Biochemist: The target is chloramphenicol phosphotransferase from the candidate division Zixibacteria: MKSGKIIFINGVSSSGKSLLAIELQKRLTEDFFHIQLDDFIEMMPRTDDLEMFMRMVSGMNRSIAVMAEEQNNLIVDHVVIDKTWMDQCLELLGGRYVLFVGLHCPLEELERRERKRDSRRRGFARAQIENIHKGKIYDIELDTHVLGVEQCAEQMLDFYLNSFPTAFEKMRAAAGLTH

The starting minibinder is: SRLLKAAKKLFKELEKAARKFKHNKSFQKQLKDAKDAYKFLKAEAEEDDDDDDDDDDDRRRQRTIVDTFMFLIFLRNILEEIAEEEDDDDDDDD

Backbone model:
Amino acid sequence: MKSGKIIFINGVSSSGKSLLAIELQKRLTEDFFHIQLDDFIEMMPRTDDLEMFMRMVSGMNRSIAVMAEEQNNLIVDHVVIDKTWMDQCLELLGGRYVLFVGLHCPLEELERRERKRDSRRRGFARAQIENIHKGKIYDIELDTHVLGVEQCAEQMLDFYLNSFPTAFEKMRAAAGLTH
Amino acid sequence: SRLLKAAKKLFKELEKAARKFKHNKSFQKQLKDAKDAYKFLKAEAEEDDDDDDDDDDDRRRQRTIVDTFMFLIFLRNILEEIAEEEDDDDDDDD
Repeated sequence: MKSGKIIFINGVSSSGKSLLAIELQKRLTEDFFHIQLDDFIEMMPRTDDLEMFMRMVSGMNRSIAVMAEEQNNLIVDHVVIDKTWMDQCLELLGGRYVLFVGLHCPLEELERRERKRDSRRRGFARAQIENIHKGKIYDIELDTHVLGVEQCAEQMLDFYLNSFPTAFEKMRAAAGLTH
Repeated sequence: SRLLKAAKKLFKELEKAARKFKHNKSFQKQLKDAKDAYKFLKAEAEEDDDDDDDDDDDRRRQRTIVDTFMFLIFLRNILEEIAEEEDDDDDDDD
């Protein structure tokens, strides 16, 4: 299938995904769109409807597929904490080039970043970290606190240039979705 | 708000469900994390009447709403995990 290439970064909100995406975008010689959950959140009306939020994420996931079908290369900056979001991405993006990147950060550093935004803020990073990587297979797992953003981007670029991603197809096989 | 009421309801359901798994350190840790997150959301809701907020008040409110959505999703995921564990534990008497 002639589809754009997807570099899919999954990590908690404070893990440095956007900075990593920007740094990687600078290093890639091909043009890549940066698609991020925050942009879709910014488009939302004010609402207390969780199901509208869920439909927005579903629309984002479908938009990733549509953009790739138009032969656009994409860096996706996502927080995949719900199984239905992961299942949807596996279904929509299967058979494409998808480099699946797990972006980690030590819990202590995430909690420090969380407190910097608001000293009373507690528990959100810890809650996200327990769900976001559970059951996922990655092509690359990186840690921006350990390596820094530039070294993480270099490792992602090296994989992109020299290797073929298999993580999505492994997860699809485990879920019984492959032919 | 409606979101805070939904979060409180799901958190109470989590407390009740987790009582069956008092010795499961993972579920008890997740309960503690949920409690901490809920306390923050409650405190944020009580401060929305403060008119000393700066230029980014609308952005901060949007972030709080999204944080609440993510927390509700987190609570639902734990409750589903506990429900699955209860089904597995029914077989211990074989």

Structural biologist: Every structure and outcome here is computed, and none has been confirmed by experiment.

Biochemist: True or false: F40L/D67E, in the binder's second and third helices, is predicted to cost binding.

Structural biologist: False; it is retained. Leucine trades the ring's contacts with target D118, R120, R121 and F124 for R122. Glutamate keeps the negative charge and the salt bridge to target R121. The starting design remains our template, the best so far.

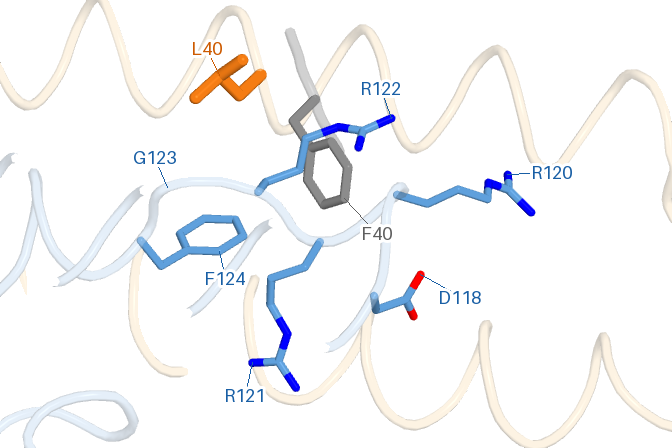
F40L near target R120, R122 and F124, with the old side chain gray, the new orange and target residues blue. Throughout, dashed lines are the polar contacts of just the one model drawn; only those that persist from model to model count as bonds in the text.

Biochemist: Is predicted binding gained or reduced with K29R/D36E, in helix 2?

Structural biologist: Neither. Arginine loses lysine's salt bridge to target E130, and the glutamate only grazes target R122, so those contacts seem dispensable.

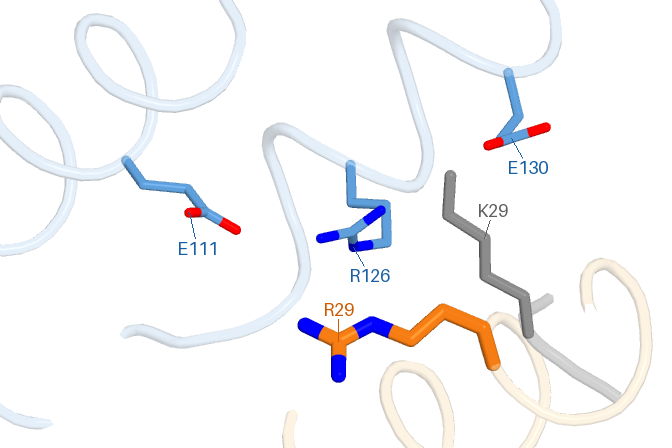
K29R with target R126 and E130.

Biochemist: Compared with the template, does N77Q in helix 3 improve modelled binding?

Structural biologist: No, it is on a par, although the longer amide gives up a hydrogen bond to the backbone of target I81.

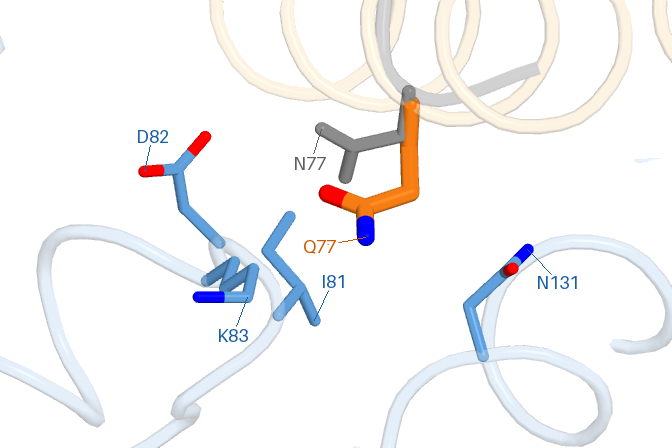
N77Q with target I81, D82, K83 and N131.

Biochemist: Would D33E/A37E, in helix 2, cost predicted binding?

Structural biologist: Yes, this candidate is worse. Position 33 keeps its salt bridge to target R126, but 37 loses its backbone hydrogen bond to target R122. Binder F40 and L41 also leave target F124, so the longer side chains may disturb local packing.

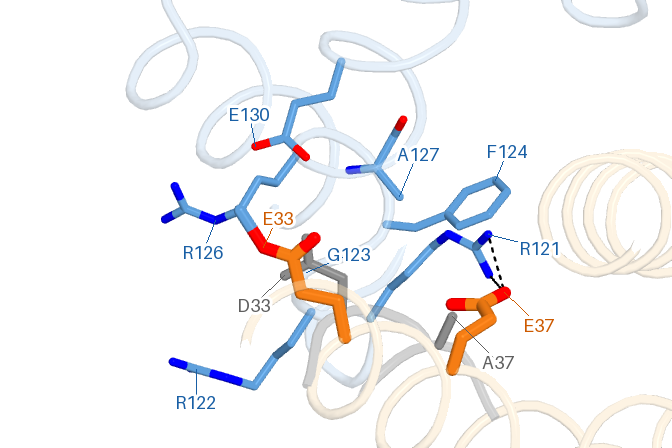
D33E/A37E with target R122, F124 and R126.

Biochemist: Does expected binding rise or fall with F40K/I65Q?

Structural biologist: Neither. Lysine keeps only target R121 among the ring's partners, while the glutamine, in helix 3, adds a hydrogen bond to the backbone of target T47. Loss and gain may offset each other.

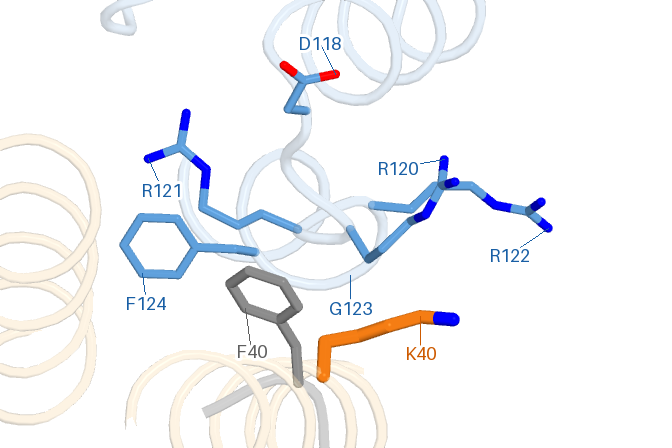
F40K with target R120, R121 and F124.

Biochemist: Does D67I/N77Y beat the template in the predictions?

Structural biologist: No, binding declines and the binder shifts. Isoleucine cannot keep the salt bridge to target R121, and tyrosine swaps the hydrogen bond to target I81 for packing against N131 and K134. Either edit could be responsible.

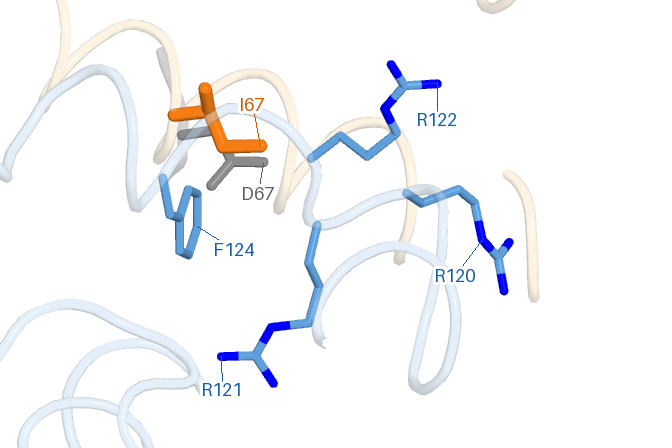
D67I with target R121 and F124.

Biochemist: True or false: F40Y/D93G weakens modelled binding.

Structural biologist: False; it holds. Tyrosine preserves the aromatic ring and its partners. Position 93, in the binder's tail, makes no lasting contact before or after.

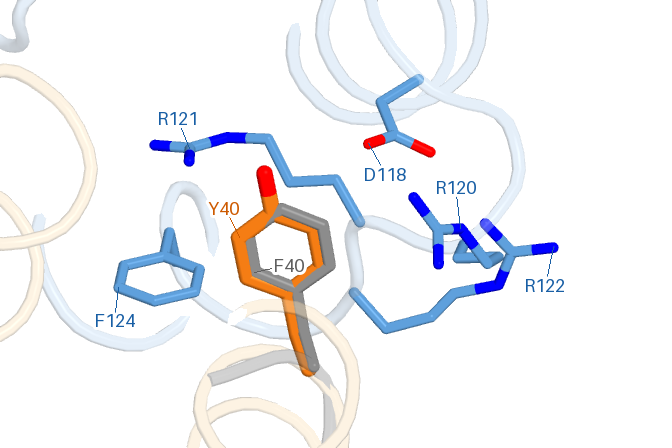
F40Y with target D118, R120, R121 and F124.

Biochemist: Is predicted binding gained or reduced with Q62W/M70F, in helix 3?

Structural biologist: Gained, and this candidate becomes the template. Where glutamine only brushed the target, tryptophan lies against its I41, M44 and R46. Phenylalanine keeps methionine's contacts with target F53, V79 and I81 and reaches W85. The rings probably fill this largely hydrophobic surface better, though their shares cannot be separated.

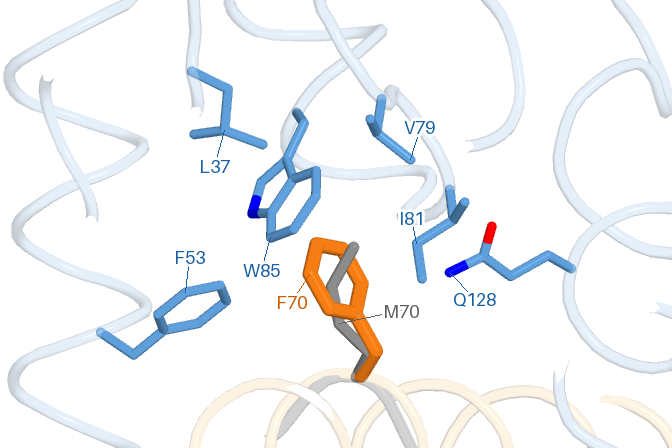
M70F with target F53, V79, I81 and W85.

Biochemist: Against that template, does F40Y alone improve expected binding?

Structural biologist: No, it is level. The ring meets the same target residues, and the added hydroxyl brings no evident benefit.

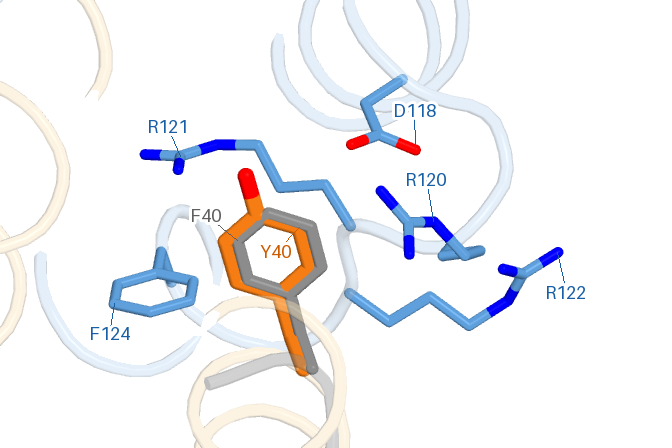
F40Y with target D118, R120, R121 and F124.

Biochemist: True or false: K29R/A37D costs predicted binding.

Structural biologist: False; it gains, and both edits enter the template. Position 29 keeps its salt bridge to target E130. Position 37 leaves target R122 and F124 and hydrogen-bonds to the backbone of R126 and A127. A short carboxylate suits exposed backbone NH groups, which may explain the gain, but the aspartate is never tested alone. Binder D36 also takes over from D33 in pairing with target R126.

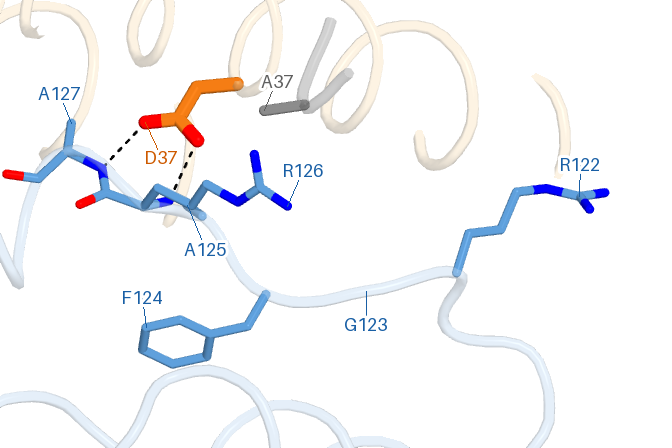
A37D with target A125, R126 and A127.

Biochemist: Is modelled binding gained or reduced with L72V, in helix 3?

Structural biologist: Gained, so the template takes it. Valine scarcely reaches target L50, which leucine rested against, so its own contacts don't explain the result. The smaller side chain may let the helix settle differently: binder I65 now meets target D48, and binder N77 moves from target I81 to D82 and the K83 backbone.

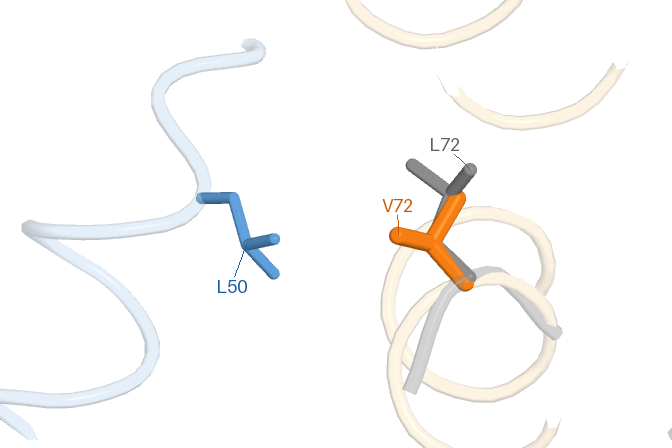
L72V with target L50.

Biochemist: Does Q30M/F40Y, in helix 2, improve on the template's predicted binding?

Structural biologist: No, they are comparable. Position 30 remains marginal to the interface. Tyrosine keeps the ring's contact with target R122 and adds a hydrogen bond to its backbone, to no apparent advantage.

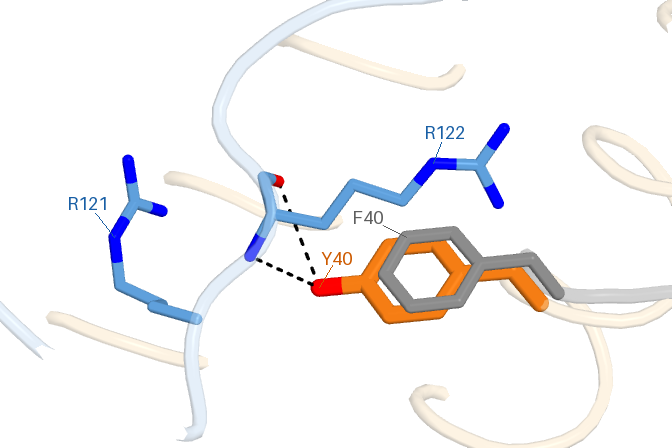
F40Y with target R121 and R122.

Biochemist: Would F40S/F74P cost expected binding?

Structural biologist: Yes. Serine exchanges packing on target R122 for a hydrogen bond to the G123 backbone. Proline leaves target A127 for I81, and binder N77 loses its hold on target D82 and K83. Proline lacks the backbone NH a helix needs and may distort helix 3, though serine could contribute too.

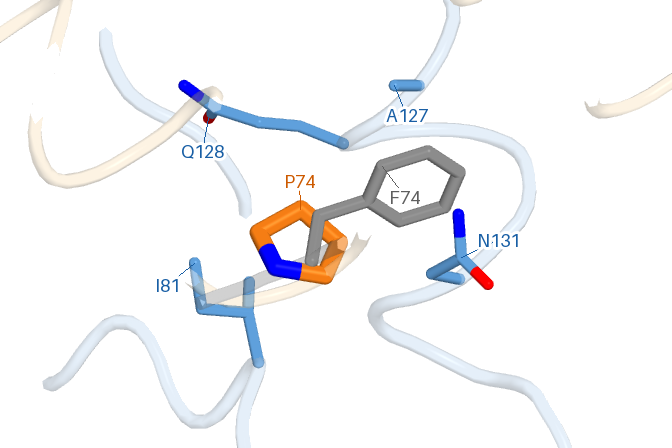
F74P with target I81, A127 and N131.

Biochemist: Does predicted binding rise or fall with D37E/F40Y?

Structural biologist: Neither. Glutamate gives up the backbone bonds to target R126 and A127 but forms a salt bridge with R121, while tyrosine hydrogen-bonds to target D118. This region apparently accepts more than one polar arrangement.

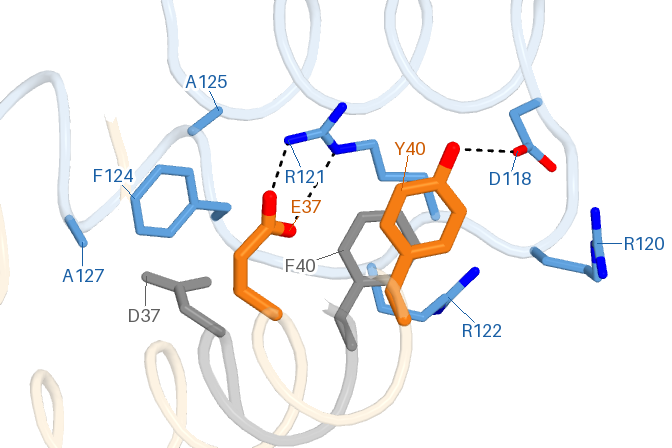
D37E/F40Y with target D118, R121 and F124.

Biochemist: Is F40Y/D54S modelled to bind better than the template?

Structural biologist: No, about equally. Tyrosine again bonds to the backbone of target R122, and binder loop position 54 has no stable partner as either residue.

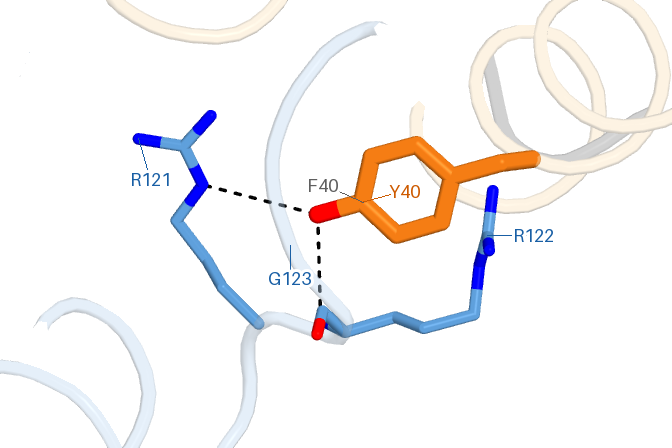
F40Y with target R121, R122 and G123.

Biochemist: True or false: F40Y/R59E lowers predicted binding.

Structural biologist: False; it is retained. The ring moves from target R122 to R120. In helix 3, the previously unpartnered position 59 gains a salt bridge to target R46 but sits near the like-charged E42, so attraction and repulsion may cancel.

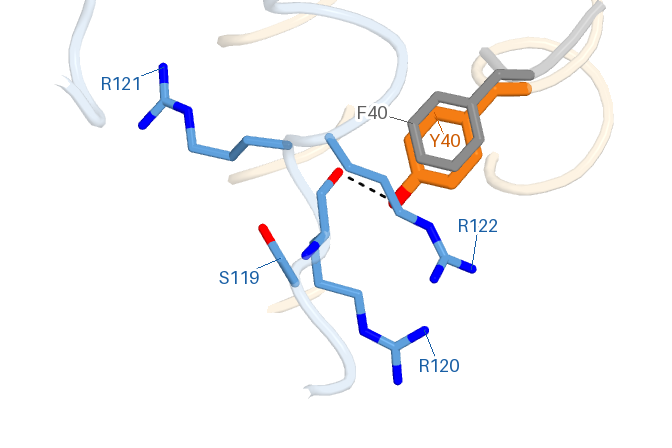
F40Y with target R120, R121 and R122.

Biochemist: Is expected binding gained or reduced with W62R/I65Q?

Structural biologist: Greatly reduced. Arginine replaces tryptophan's broad packing with hydrogen bonds to the backbone of target I41 and M44, and glutamine leaves target D48 to bond with T47. An earlier candidate tolerated I65Q, so losing the tryptophan is the likelier cause. Polar bonds probably cannot make up for its buried surface.

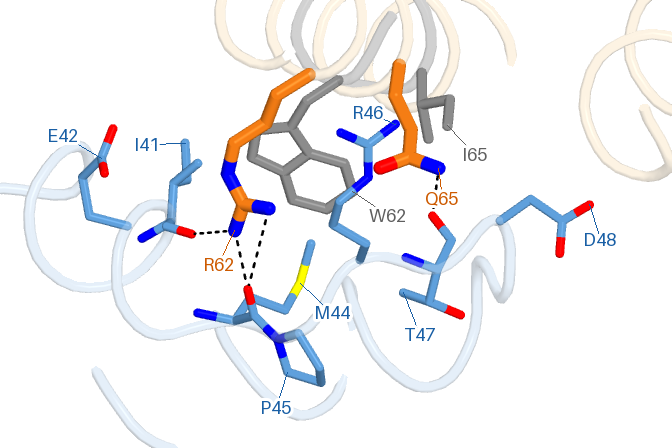
W62R/I65Q with target I41, M44, R46 and T47.

Biochemist: Compared with the template, does E81N in helix 3 improve predicted binding?

Structural biologist: No, it declines. The shorter, neutral asparagine loses the salt bridge to target K134 and only skims that residue and N131, suggesting that this charge pair matters.

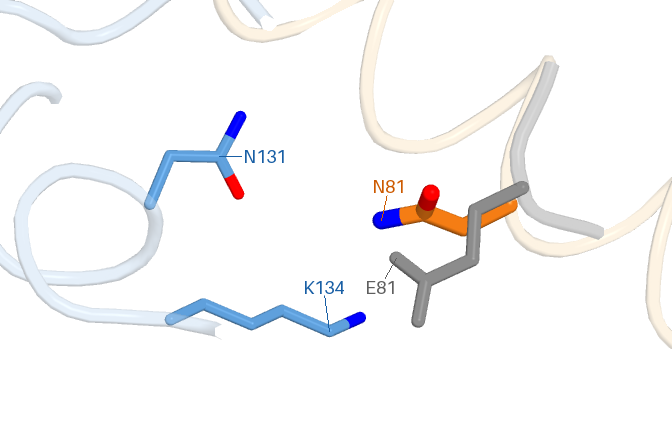
E81N with target N131 and K134.

Biochemist: Which design is best overall?

Structural biologist: The template carrying K29R/A37D/Q62W/M70F/L72V, predicted to bind far better than the start, with a confidently modelled interface: SRLLKAAKKLFKELEKAARKFKHNKSFQRQLKDAKDDYKFLKAEAEEDDDDDDDDDDDRRRWRTIVDTFFFVIFLRNILEEIAEEEDDDDDDDD

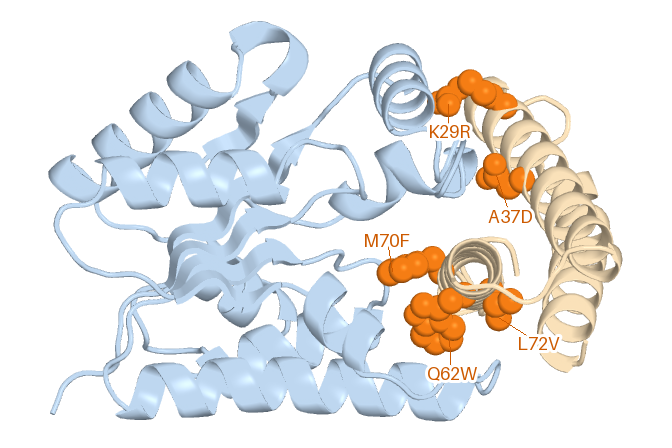
The final complex, with the target pale blue, the binder pale orange and side chains that differ from the start as orange spheres.

Biochemist: What does this target want from a binder?

Structural biologist: The predictions favor a hydrophobic face on helix 3. Binder W62 and V66 cover target I41, while F69, F70 and I73 fill the surface formed by target L50, F53, I81 and W85. Large aromatics at 62 and 70 do well together, and valine is preferred to leucine at 72.

Around that core, they favor an acid at 81 for target K134, an amide at 77, and an acid at 37, which as aspartate engages the backbone of target R126 and A127. Position 40 tolerates several side chains, and tyrosine offers no gain there.

Avoid removing the charge at 81, and avoid the combinations that fare poorly: polar residues at both 62 and 65, proline at 74 with serine at 40, bulky replacements at both 67 and 77, and glutamates at both 33 and 37.